The target is a DUF4406 domain-containing protein from Helicobacter.

Target sequence: MMIFVSSPYAAVLSSIKDEAEALSTITSLALDGCKAVVDMGYIPLSPVLAFEGVYNERTQRDCAIGASLEMLKKCDAIYIVRSPYNEYSQGMILEKELATRLNMLIYEGVRNGNTRL

Starting nanobody, numbered sequentially along the chain: QVQLVESGGGSVQAGGSLRLSCVASGDIFRLKIMGWFRQAPGKEREGVAALVTGFGLTYYADSVKGRFTVSLDNAKNTVYLQMNSLKPEDTALYYCAARSSYTTDPLDPSLYSYWGQGTQVTVSA

Folding the sequences together gives this model.
Amino acid sequence: MMIFVSSPYAAVLSSIKDEAEALSTITSLALDGCKAVVDMGYIPLSPVLAFEGVYNERTQRDCAIGASLEMLKKCDAIYIVRSPYNEYSQGMILEKELATRLNMLIYEGVRNGNTRL
Amino acid sequence: QVQLVESGGGSVQAGGSLRLSCVASGDIFRLKIMGWFRQAPGKEREGVAALVTGFGLTYYADSVKGRFTVSLDNAKNTVYLQMNSLKPEDTALYYCAARSSYTTDPLDPSLYSYWGQGTQVTVSA
């Protein structure tokens, strides 16, 4: 079972002034989600980690969002990483809405914990 | 450069149906969201229905849920609004709109860059 890991990117960049700290937080949240999926016995797929260095966030953000939604369509389920950034993360909101439309299983977790929804 | 042309407006009695069409032309591969908006005399323009192209995500104003359906025919580059069980309060000038960026607020008219001329829908009691 391949599980899409939904975690924030642009919302973290806009919330944390120091870019290096923001990027570290982005990577840490994505890794936490991937590790949680592995602990469940499944295969993680993170667009945040997969697209690192691929899309320019200032000029290609819509390309990254569209590519993430296409990746989600290829997964069996979605794992939503809980963070304070979720409510204003455009990508995560669209990913959850698409997963709901596709009737996918939705998992949601804290940094080191999980809840099946 | 994107052009949007609406058609299908008209007059109908309450309980009736209409189907609006919007043909998109020009640089349409950039379009991420297409929507229908309406404006009644003396009121602000409001979102009615919207569709995220390529993913089948649709959004509806609460006042039209269950009565209106938005759809896209990719082969004709045409977005439709099927309006059923029409009410006098649905009377308005209906606009097709499009934008080239994703948003989580697809019924907000201020977020749209491309607009059609509008088509009048009049629903008699």
């Amino acid at each position: 079972m391949m599980i899409f890991v939904s975690s924030p990117y642009a919302a973290v960049l806009s919330s944390i002034k120091d870019e290096a700290e923001a990027l570290s937080t982005i990577t840490s949240l994505a890794l936490d989600g991937c590790k949680a999926v592995v602990d469940m016995g499944y295969i993680p797929l993170s667009p945040v980690l997969a697209f690192e260095g691929v899309y320019n966030e200032r000029t290609q953000r819509d390309c990254a969002i569209g590519a993430s939604l296409e990746m989600l369509k290829k997964c069996d389920a979605i794992y939503i990483v809980r963070s304070p950034y979720n409510e204003y993360s455009q990508g995560m909101i669209l990913e959850k809405e698409l997963a709901t439309r596709l009737n996918m299983l939705i998992y949601e977790g804290v940094r080191n914990g999980n809840t099946r929804l | 450069q994107v052009q949007l042309v609406e058609s299908g407006g008209g007059s109908v009695q309450a309980g009736g149906s209409l189907r609006l069409s919007c043909v998109a032309s020009g640089d349409i591969f950039r379009l991420k969201i297409m929507g229908w908006f309406r404006q009644a005399p003396g009121k602000e323009r409001e979102g009615v229905a919207a569709l995220v192209t390529g993913f089948g995500l649709t959004y509806y104003a609460d006042s039209v849920k269950g009565r209106f359906t938005v759809s896209l025919d990719n082969a004709k580059n045409t977005v439709y609004l099927q309006m059923n069980s029409l009410k006098p309060e649905d009377t308005a000038l209906y606009y097709c709109a499009a934008r080239s960026s994703y948003t989580t607020d697809p019924l907000d008219p201020s977020l749209y860059s491309y607009w059609g001329q509008g088509t009048q829908v009049t629903v008699s009691a």

Every structure and every change in binding described here is a computed prediction, and none is measured.

## Round 1: Positions 57 and 58

Problem: In the binder's CDR2, Leu57 rests against the target's Glu97, Leu98 and Arg101, while Thr58 grazes Arg101. What happens on mutating Leu57 to Phe and Thr58 to Asp?

Solution: The variant ranks worse than the starting design, which remains the current lead. No reliable binding pose emerges. A rigid ring may fit poorly in leucine's place, though Asp58 could equally be responsible.

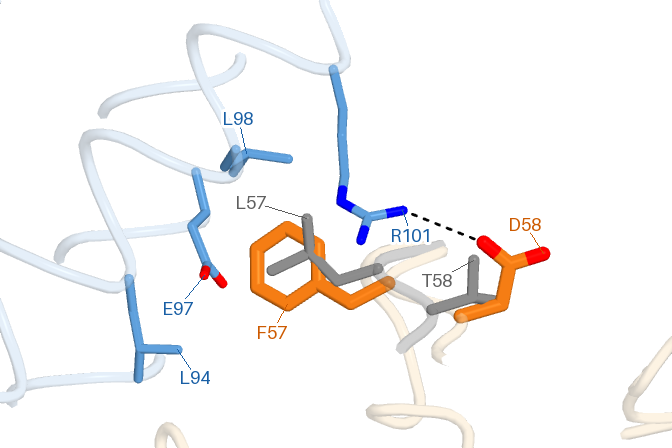
Leu57 to Phe and Thr58 to Asp near target Glu97, Leu98 and Arg101, with old side chains gray, new ones orange and target residues blue. The close-ups each come from a single predicted structure, whose polar contacts are dashed; the discussion ignores those that don't recur across predictions.

## Round 2: Positions 54, 57, 100 and 102

Problem: Tyr102, in CDR3, lies against target Asp62, Ile65, Gly66 and Leu94, with backbone hydrogen bonds to Asp62 and Gln90. Gly54 and Ser100 brush target Lys73 and Asp62, respectively. What about Gly54 to Gln, Leu57 to Asn, Ser100 to Asn and Tyr102 to Trp?

Solution: This is a much poorer predicted binder, with no dependable pose. Tryptophan may crowd the target's helix, and Asn57 gives up a nonpolar surface.

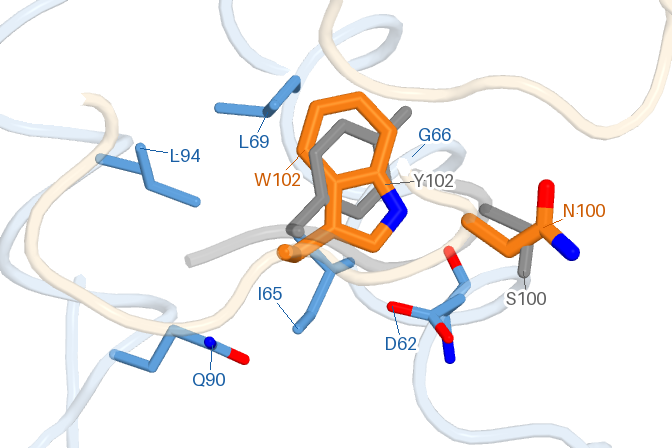
Tyr102 to Trp and Ser100 to Asn, overlaid on the lead's pose near target Asp62, Ile65 and Leu94.

## Round 3: Positions 55, 58, 103 and 104

Problem: Phe55 covers target Gly66, Leu69, Glu70, Lys73 and Leu98. Thr104 meets target Gln90, Ile93 and Leu94, and Thr103 skims Gln90 and Leu94. How do Phe55 to Glu, Thr58 to Ser, Thr103 to Pro and Thr104 to Val fare?

Solution: Together they rank far worse, leaving the pose uncertain. One suspect is Glu55, which would bring negative charge to the target's leucines and Glu70.

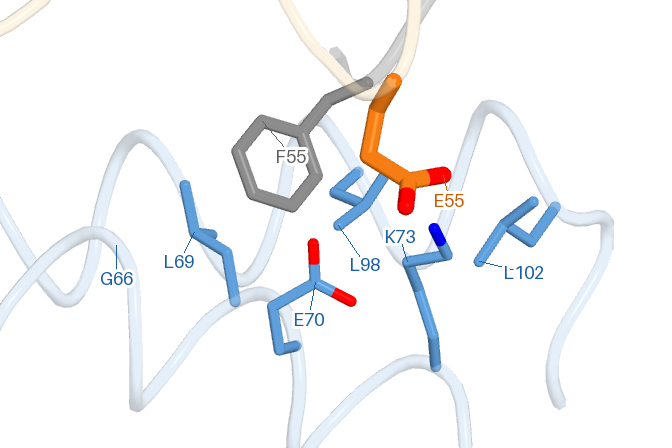
Phe55 to Glu, overlaid on the lead's pose near target Leu69, Glu70 and Leu98.

## Round 4: Positions 55, 56, 101 and 102

Problem: Gly56 hydrogen-bonds through its backbone to target Arg101, and the binder's Ser101 hydrogen-bonds to target Asp62. What follows from Phe55 to Asn, Gly56 to Trp, Ser101 to Asn and Tyr102 to Arg?

Solution: The design ranks far worse and cannot be placed reliably. Removing both aromatic rings probably costs too much packing.

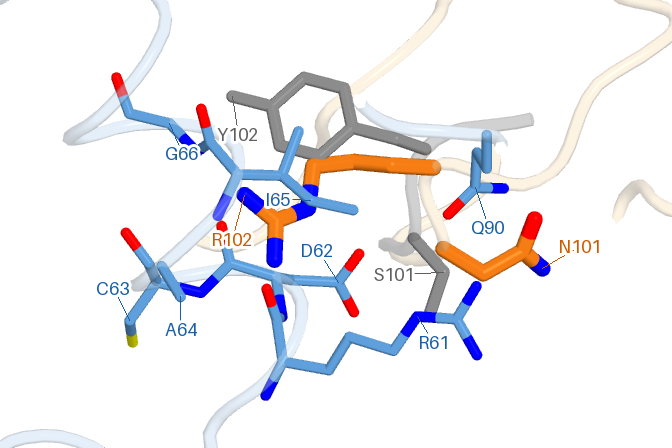
Tyr102 to Arg and Ser101 to Asn, overlaid on the lead's pose near target Asp62, Ile65 and Gly66.

## Round 5: Positions 56, 57 and 103

Problem: Gly56 and Leu57 both contact target Arg101. What if we mutate Gly56 to Val, Leu57 to Gln and Thr103 to Ser?

Solution: A much poorer predicted binder results, without a trustworthy pose. Valine may resist backbone angles that glycine allows, and glutamine is a polar partner for target Leu98.

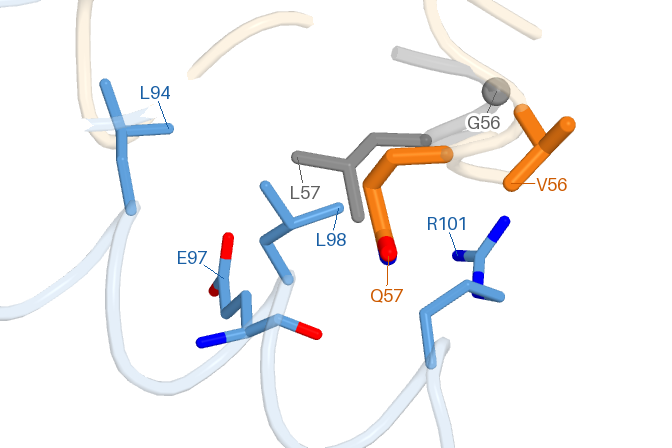
Leu57 to Gln and Gly56 to Val, overlaid on the lead's pose near target Glu97, Leu98 and Arg101.

## Round 6: Positions 102 and 104

Problem: Tyr102 and Thr104 share target Leu94 as a neighbour. What do Tyr102 to Lys and Thr104 to Met do?

Solution: They rank far worse, and the pose is unresolved. Lysine could pair with target Asp62, but probably cannot replace a flat ring against the helix.

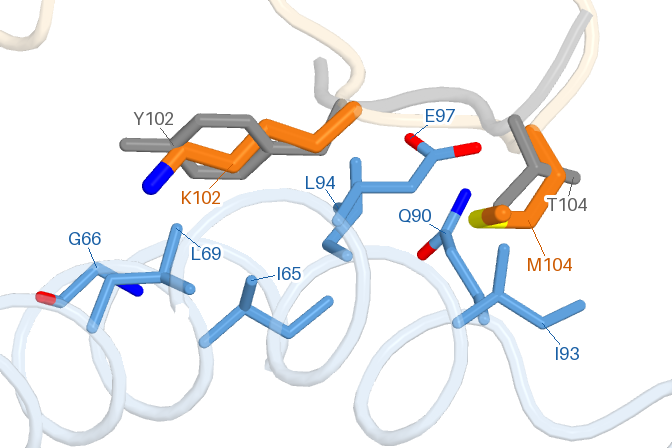
Tyr102 to Lys and Thr104 to Met, overlaid on the lead's pose near target Ile65, Ile93 and Leu94.

## Round 7: Positions 55, 56, 59 and 100

Problem: Tyr59 leans on target Glu97 and hydrogen-bonds to it. How does the binder take Phe55 to Tyr, Gly56 to Val, Tyr59 to Pro and Ser100 to Ala?

Solution: It ranks far worse, with no convincing pose. Proline cannot supply tyrosine's hydrogen bond and may distort the strand.

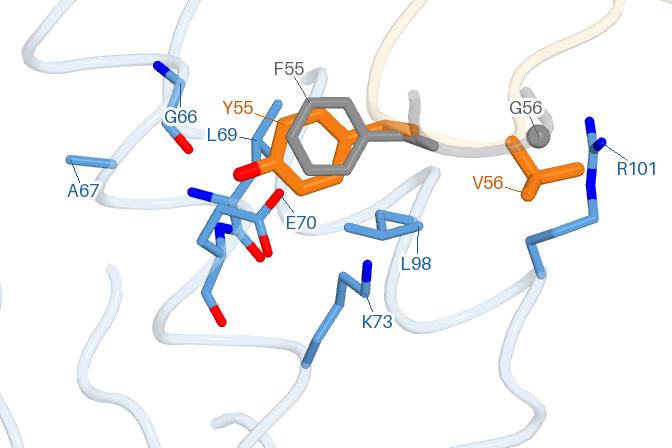
Phe55 to Tyr and Gly56 to Val, overlaid on the lead's pose near target Leu69, Lys73 and Arg101.

## Round 8: Positions 55 and 56

Problem: Phe55 and Gly56 contact target Leu98 and Arg101, respectively. What comes of just Phe55 to Tyr and Gly56 to Leu?

Solution: The pair makes a much poorer predicted binder whose placement is uncertain. The added hydroxyl may be hard to bury, or the turn may need glycine.

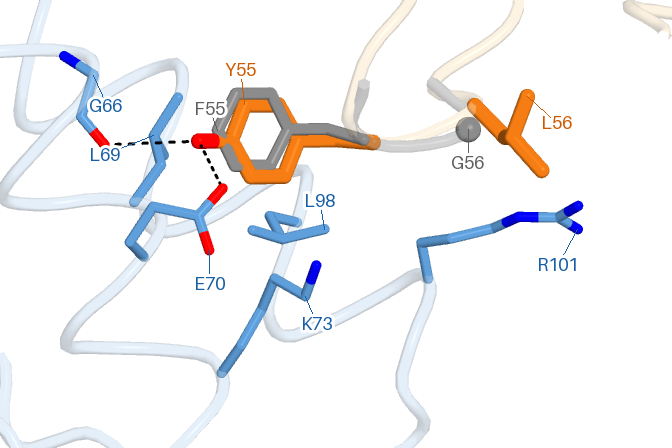
Phe55 to Tyr and Gly56 to Leu near target Leu69, Leu98 and Arg101.

## Round 9: Positions 28 and 54

Problem: Ile28, in CDR1, has no lasting target contact, and Gly54 only brushes target Lys73. What about Ile28 to Thr and Gly54 to Asn?

Solution: The variant ranks about the same, so the current lead stands. Thr28 makes no steady contact, and Asn54 skims target Glu70 and Lys73. Asparagine often tolerates glycine-like backbone angles, which may explain the fit.

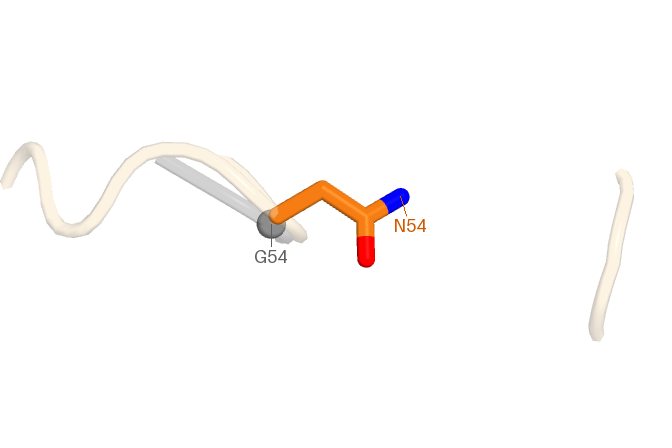
Gly54 to Asn, with no target residue close enough to draw.

## Round 10: Positions 54 and 104

Problem: Gly54 sits at the interface's edge, while Thr104 presses on target Ile93 and Leu94. What happens with Gly54 to Phe and Thr104 to Asp?

Solution: This ranks far worse and yields no reliable pose. Burying aspartate against nonpolar side chains is probably costly, and Phe54 may strain the turn.

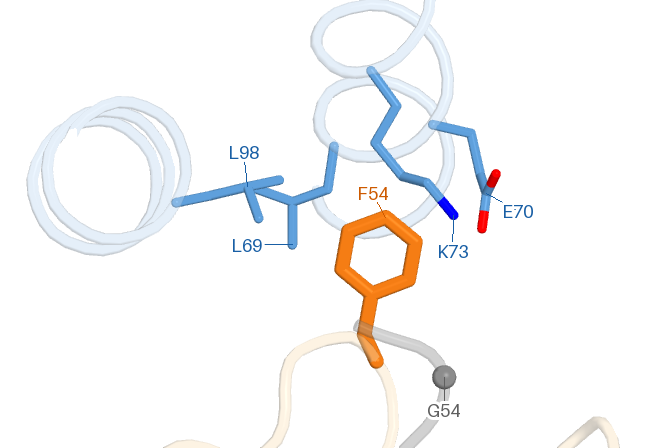
Gly54 to Phe near target Leu69, Glu70 and Lys73.

## Round 11: Positions 54, 57, 102 and 103

Problem: Leu57 touches target Glu97, and Tyr102 touches target Asp62. How do Gly54 to Ile, Leu57 to Arg, Tyr102 to Arg and Thr103 to Ser fare?

Solution: The result is a much poorer predicted binder with no settled pose. Any salt bridges to those acids seem not to repay the disrupted packing.

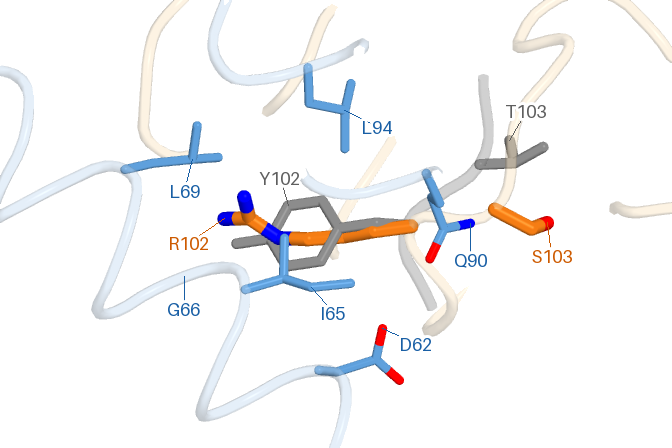
Tyr102 to Arg and Thr103 to Ser, overlaid on the lead's pose near target Asp62, Gln90 and Leu94.

## Round 12: Positions 57, 101 and 102

Problem: Ser101 and Tyr102 both hydrogen-bond to target Asp62. What follows from Leu57 to Asp, Ser101 to Asn and Tyr102 to Phe?

Solution: The variant ranks far worse, its pose in doubt. Asp57 may repel target Glu97, so we cannot conclude that tyrosine's hydroxyl is essential.

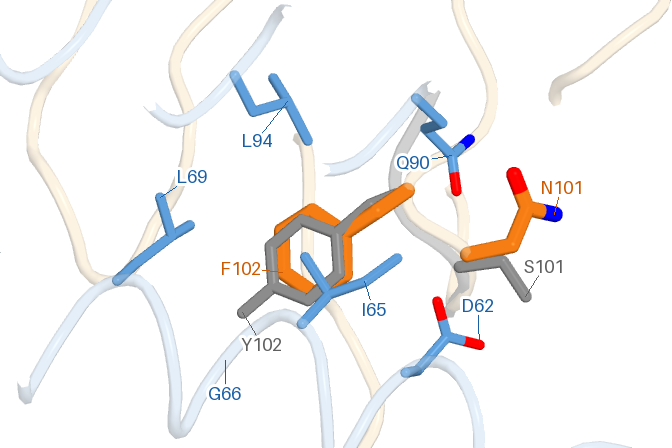
Tyr102 to Phe and Ser101 to Asn, overlaid on the lead's pose near target Asp62, Ile65 and Gly66.

## Round 13: Positions 58, 59 and 101

Problem: Thr58, Tyr59 and Ser101 meet the target's Arg101, Glu97 and Asp62, respectively. What about Thr58 to Lys, Tyr59 to Gln and Ser101 to Thr?

Solution: These rank far worse, with no credible pose. Lys58 may repel target Arg101, while Gln59 forfeits a ring's packing.

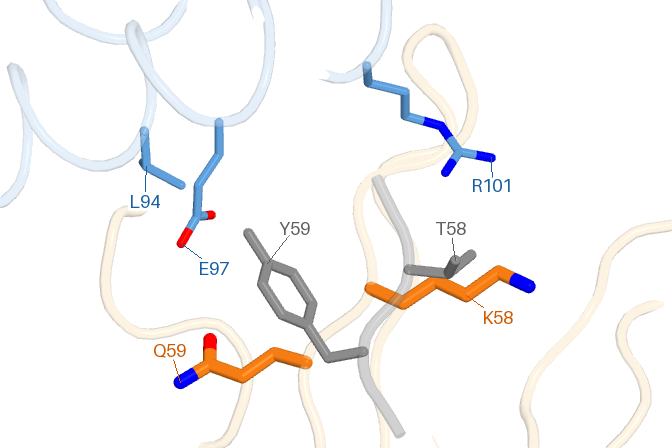
Tyr59 to Gln and Thr58 to Lys near target Glu97 and Arg101.

## Round 14: Positions 57, 100 and 104

Problem: Leu57 and Thr104 rest on the target helix bearing Ile93 and Leu98, and Ser100 grazes target Asp62. What happens with Leu57 to Met, Ser100 to Glu and Thr104 to Ile?

Solution: This design ranks better and becomes the current lead. Met57 lies against target Glu97 and Leu98, Ile104 against Gln90 and Ile93, and Glu100 only skims Asp62. The contacts do not broaden, but flexible methionine and nonpolar isoleucine may fit more snugly. No single mutation can take the credit.

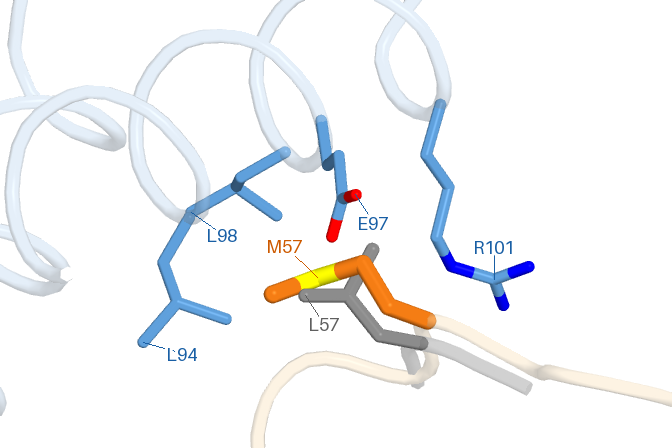
Leu57 to Met near target Glu97, Leu98 and Arg101.

## Round 15: Positions 101, 102 and 104

Problem: In the current lead, Ser101 only brushes target Asp62, while Tyr102 keeps its packing and its backbone bond to Asp62. What do Ser101 to Thr, Tyr102 to Met and Ile104 to Leu do?

Solution: They give a much poorer predicted binder that cannot be confidently positioned. Nonpolar character alone seems insufficient, so shape probably matters too.

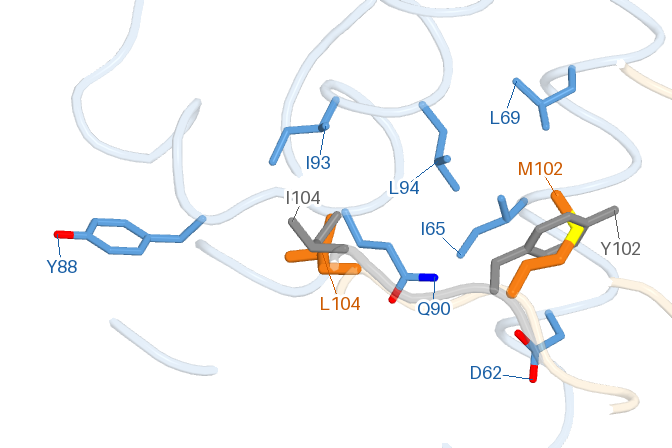
Tyr102 to Met and Ile104 to Leu near target Ile65, Ile93 and Leu94.

## Round 16: Positions 101 to 104

Problem: This stretch spans target Asp62, Ile65, Gln90 and Ile93. How do Ser101 to Gly, Tyr102 to Ile, Thr103 to Ser and Ile104 to Arg fare?

Solution: The combination ranks far worse, and no clear pose remains. Losing the ring and placing a charge against target Ile93 are both plausible causes.

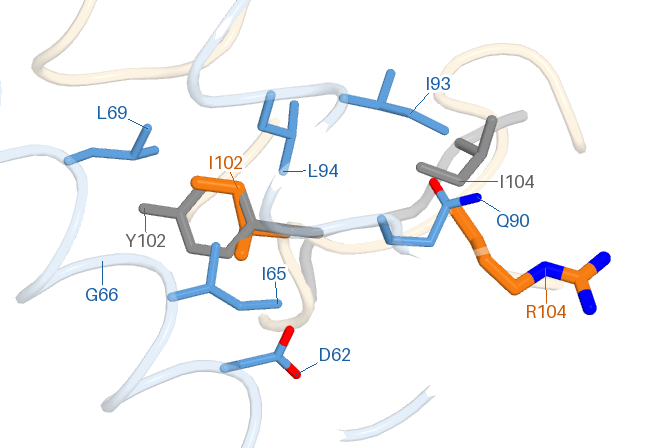
Tyr102 to Ile and Ile104 to Arg near target Ile65, Gln90 and Ile93.

## Round 17: Positions 52 and 99

Problem: Neither Val52 nor Arg99 steadily touches the target. What comes of Val52 to Ile and Arg99 to Met?

Solution: We get a better predicted binder, now the current lead. Ile52 just reaches target Leu94, while Met99 has no steady contact. Ile104 now rests on Leu94 too, and the backbone bond to target Arg101 passes from Gly56 to Thr58. The loops may have settled more closely, through either mutation or both.

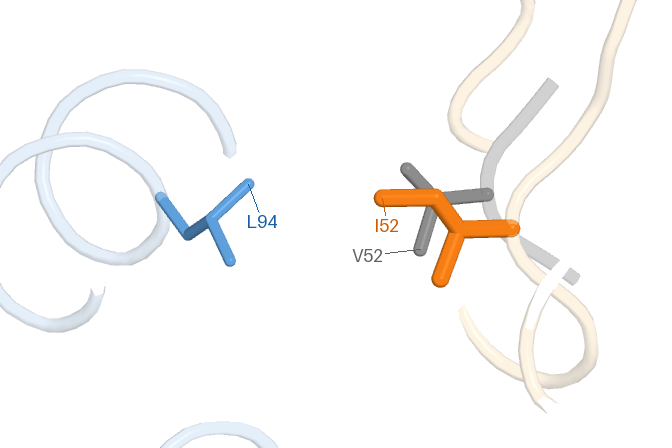
Val52 to Ile near target Leu94.

## Round 18: Positions 29, 53, 105 and 108

Problem: The binder's Phe29, Thr53, Asp105 and Asp108 all lack lasting target contacts. What about Phe29 to Ser, Thr53 to Ile, Asp105 to Glu and Asp108 to Asn?

Solution: The variant ranks better and becomes the current lead. None of the new residues steadily touches the target, so contacts do not explain the gain.

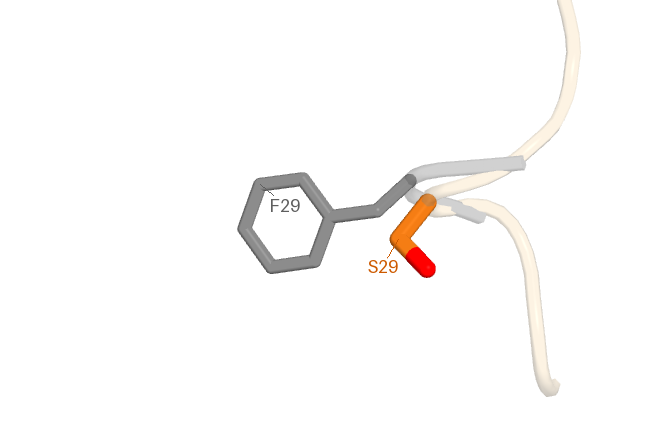
Phe29 to Ser, with no target residue close enough to draw.

## What the target wants

The best design carries the mutations of rounds 14, 17 and 18. It ranks far better than the start, with moderate confidence in its predicted interface.

Final sequence: QVQLVESGGGSVQAGGSLRLSCVASGDISRLKIMGWFRQAPGKEREGVAALIIGFGMTYYADSVKGRFTVSLDNAKNTVYLQMNSLKPEDTALYYCAAMESYTIEPLNPSLYSYWGQGTQVTVSA

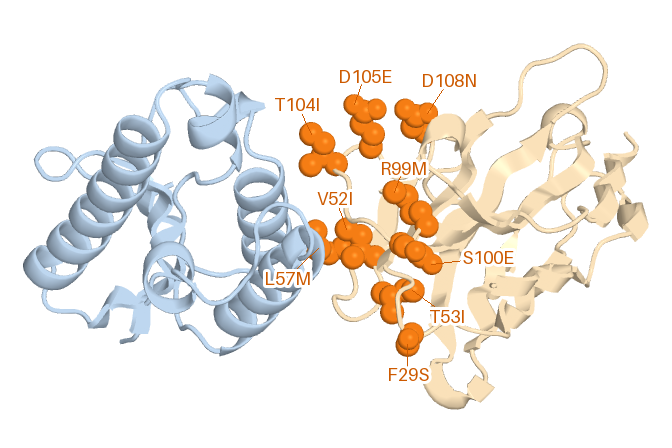
The final complex, with the target pale blue, the binder pale orange and side chains differing from the start as orange spheres.

The predictions favor two aromatic anchors on the target's helices: Phe55 against Leu69, Glu70, Lys73 and Leu98, and Tyr102 against Asp62, Ile65 and Gly66. They favor flexible, nonpolar methionine at binder position 57, facing target Glu97, Leu98 and Arg101, and branched isoleucine at 104, facing Gln90, Ile93 and Leu94. Hydrogen bonds complete the interface, from the binder's Ser101 and Tyr102 backbone to target Asp62, and from the Thr58 backbone to target Arg101.

The predictions disfavor replacing either anchor, Gly56 or Tyr59, putting charge at 57 or 104, and adding large side chains at 54. Because mutations always come in groups here, each of these preferences is an inference.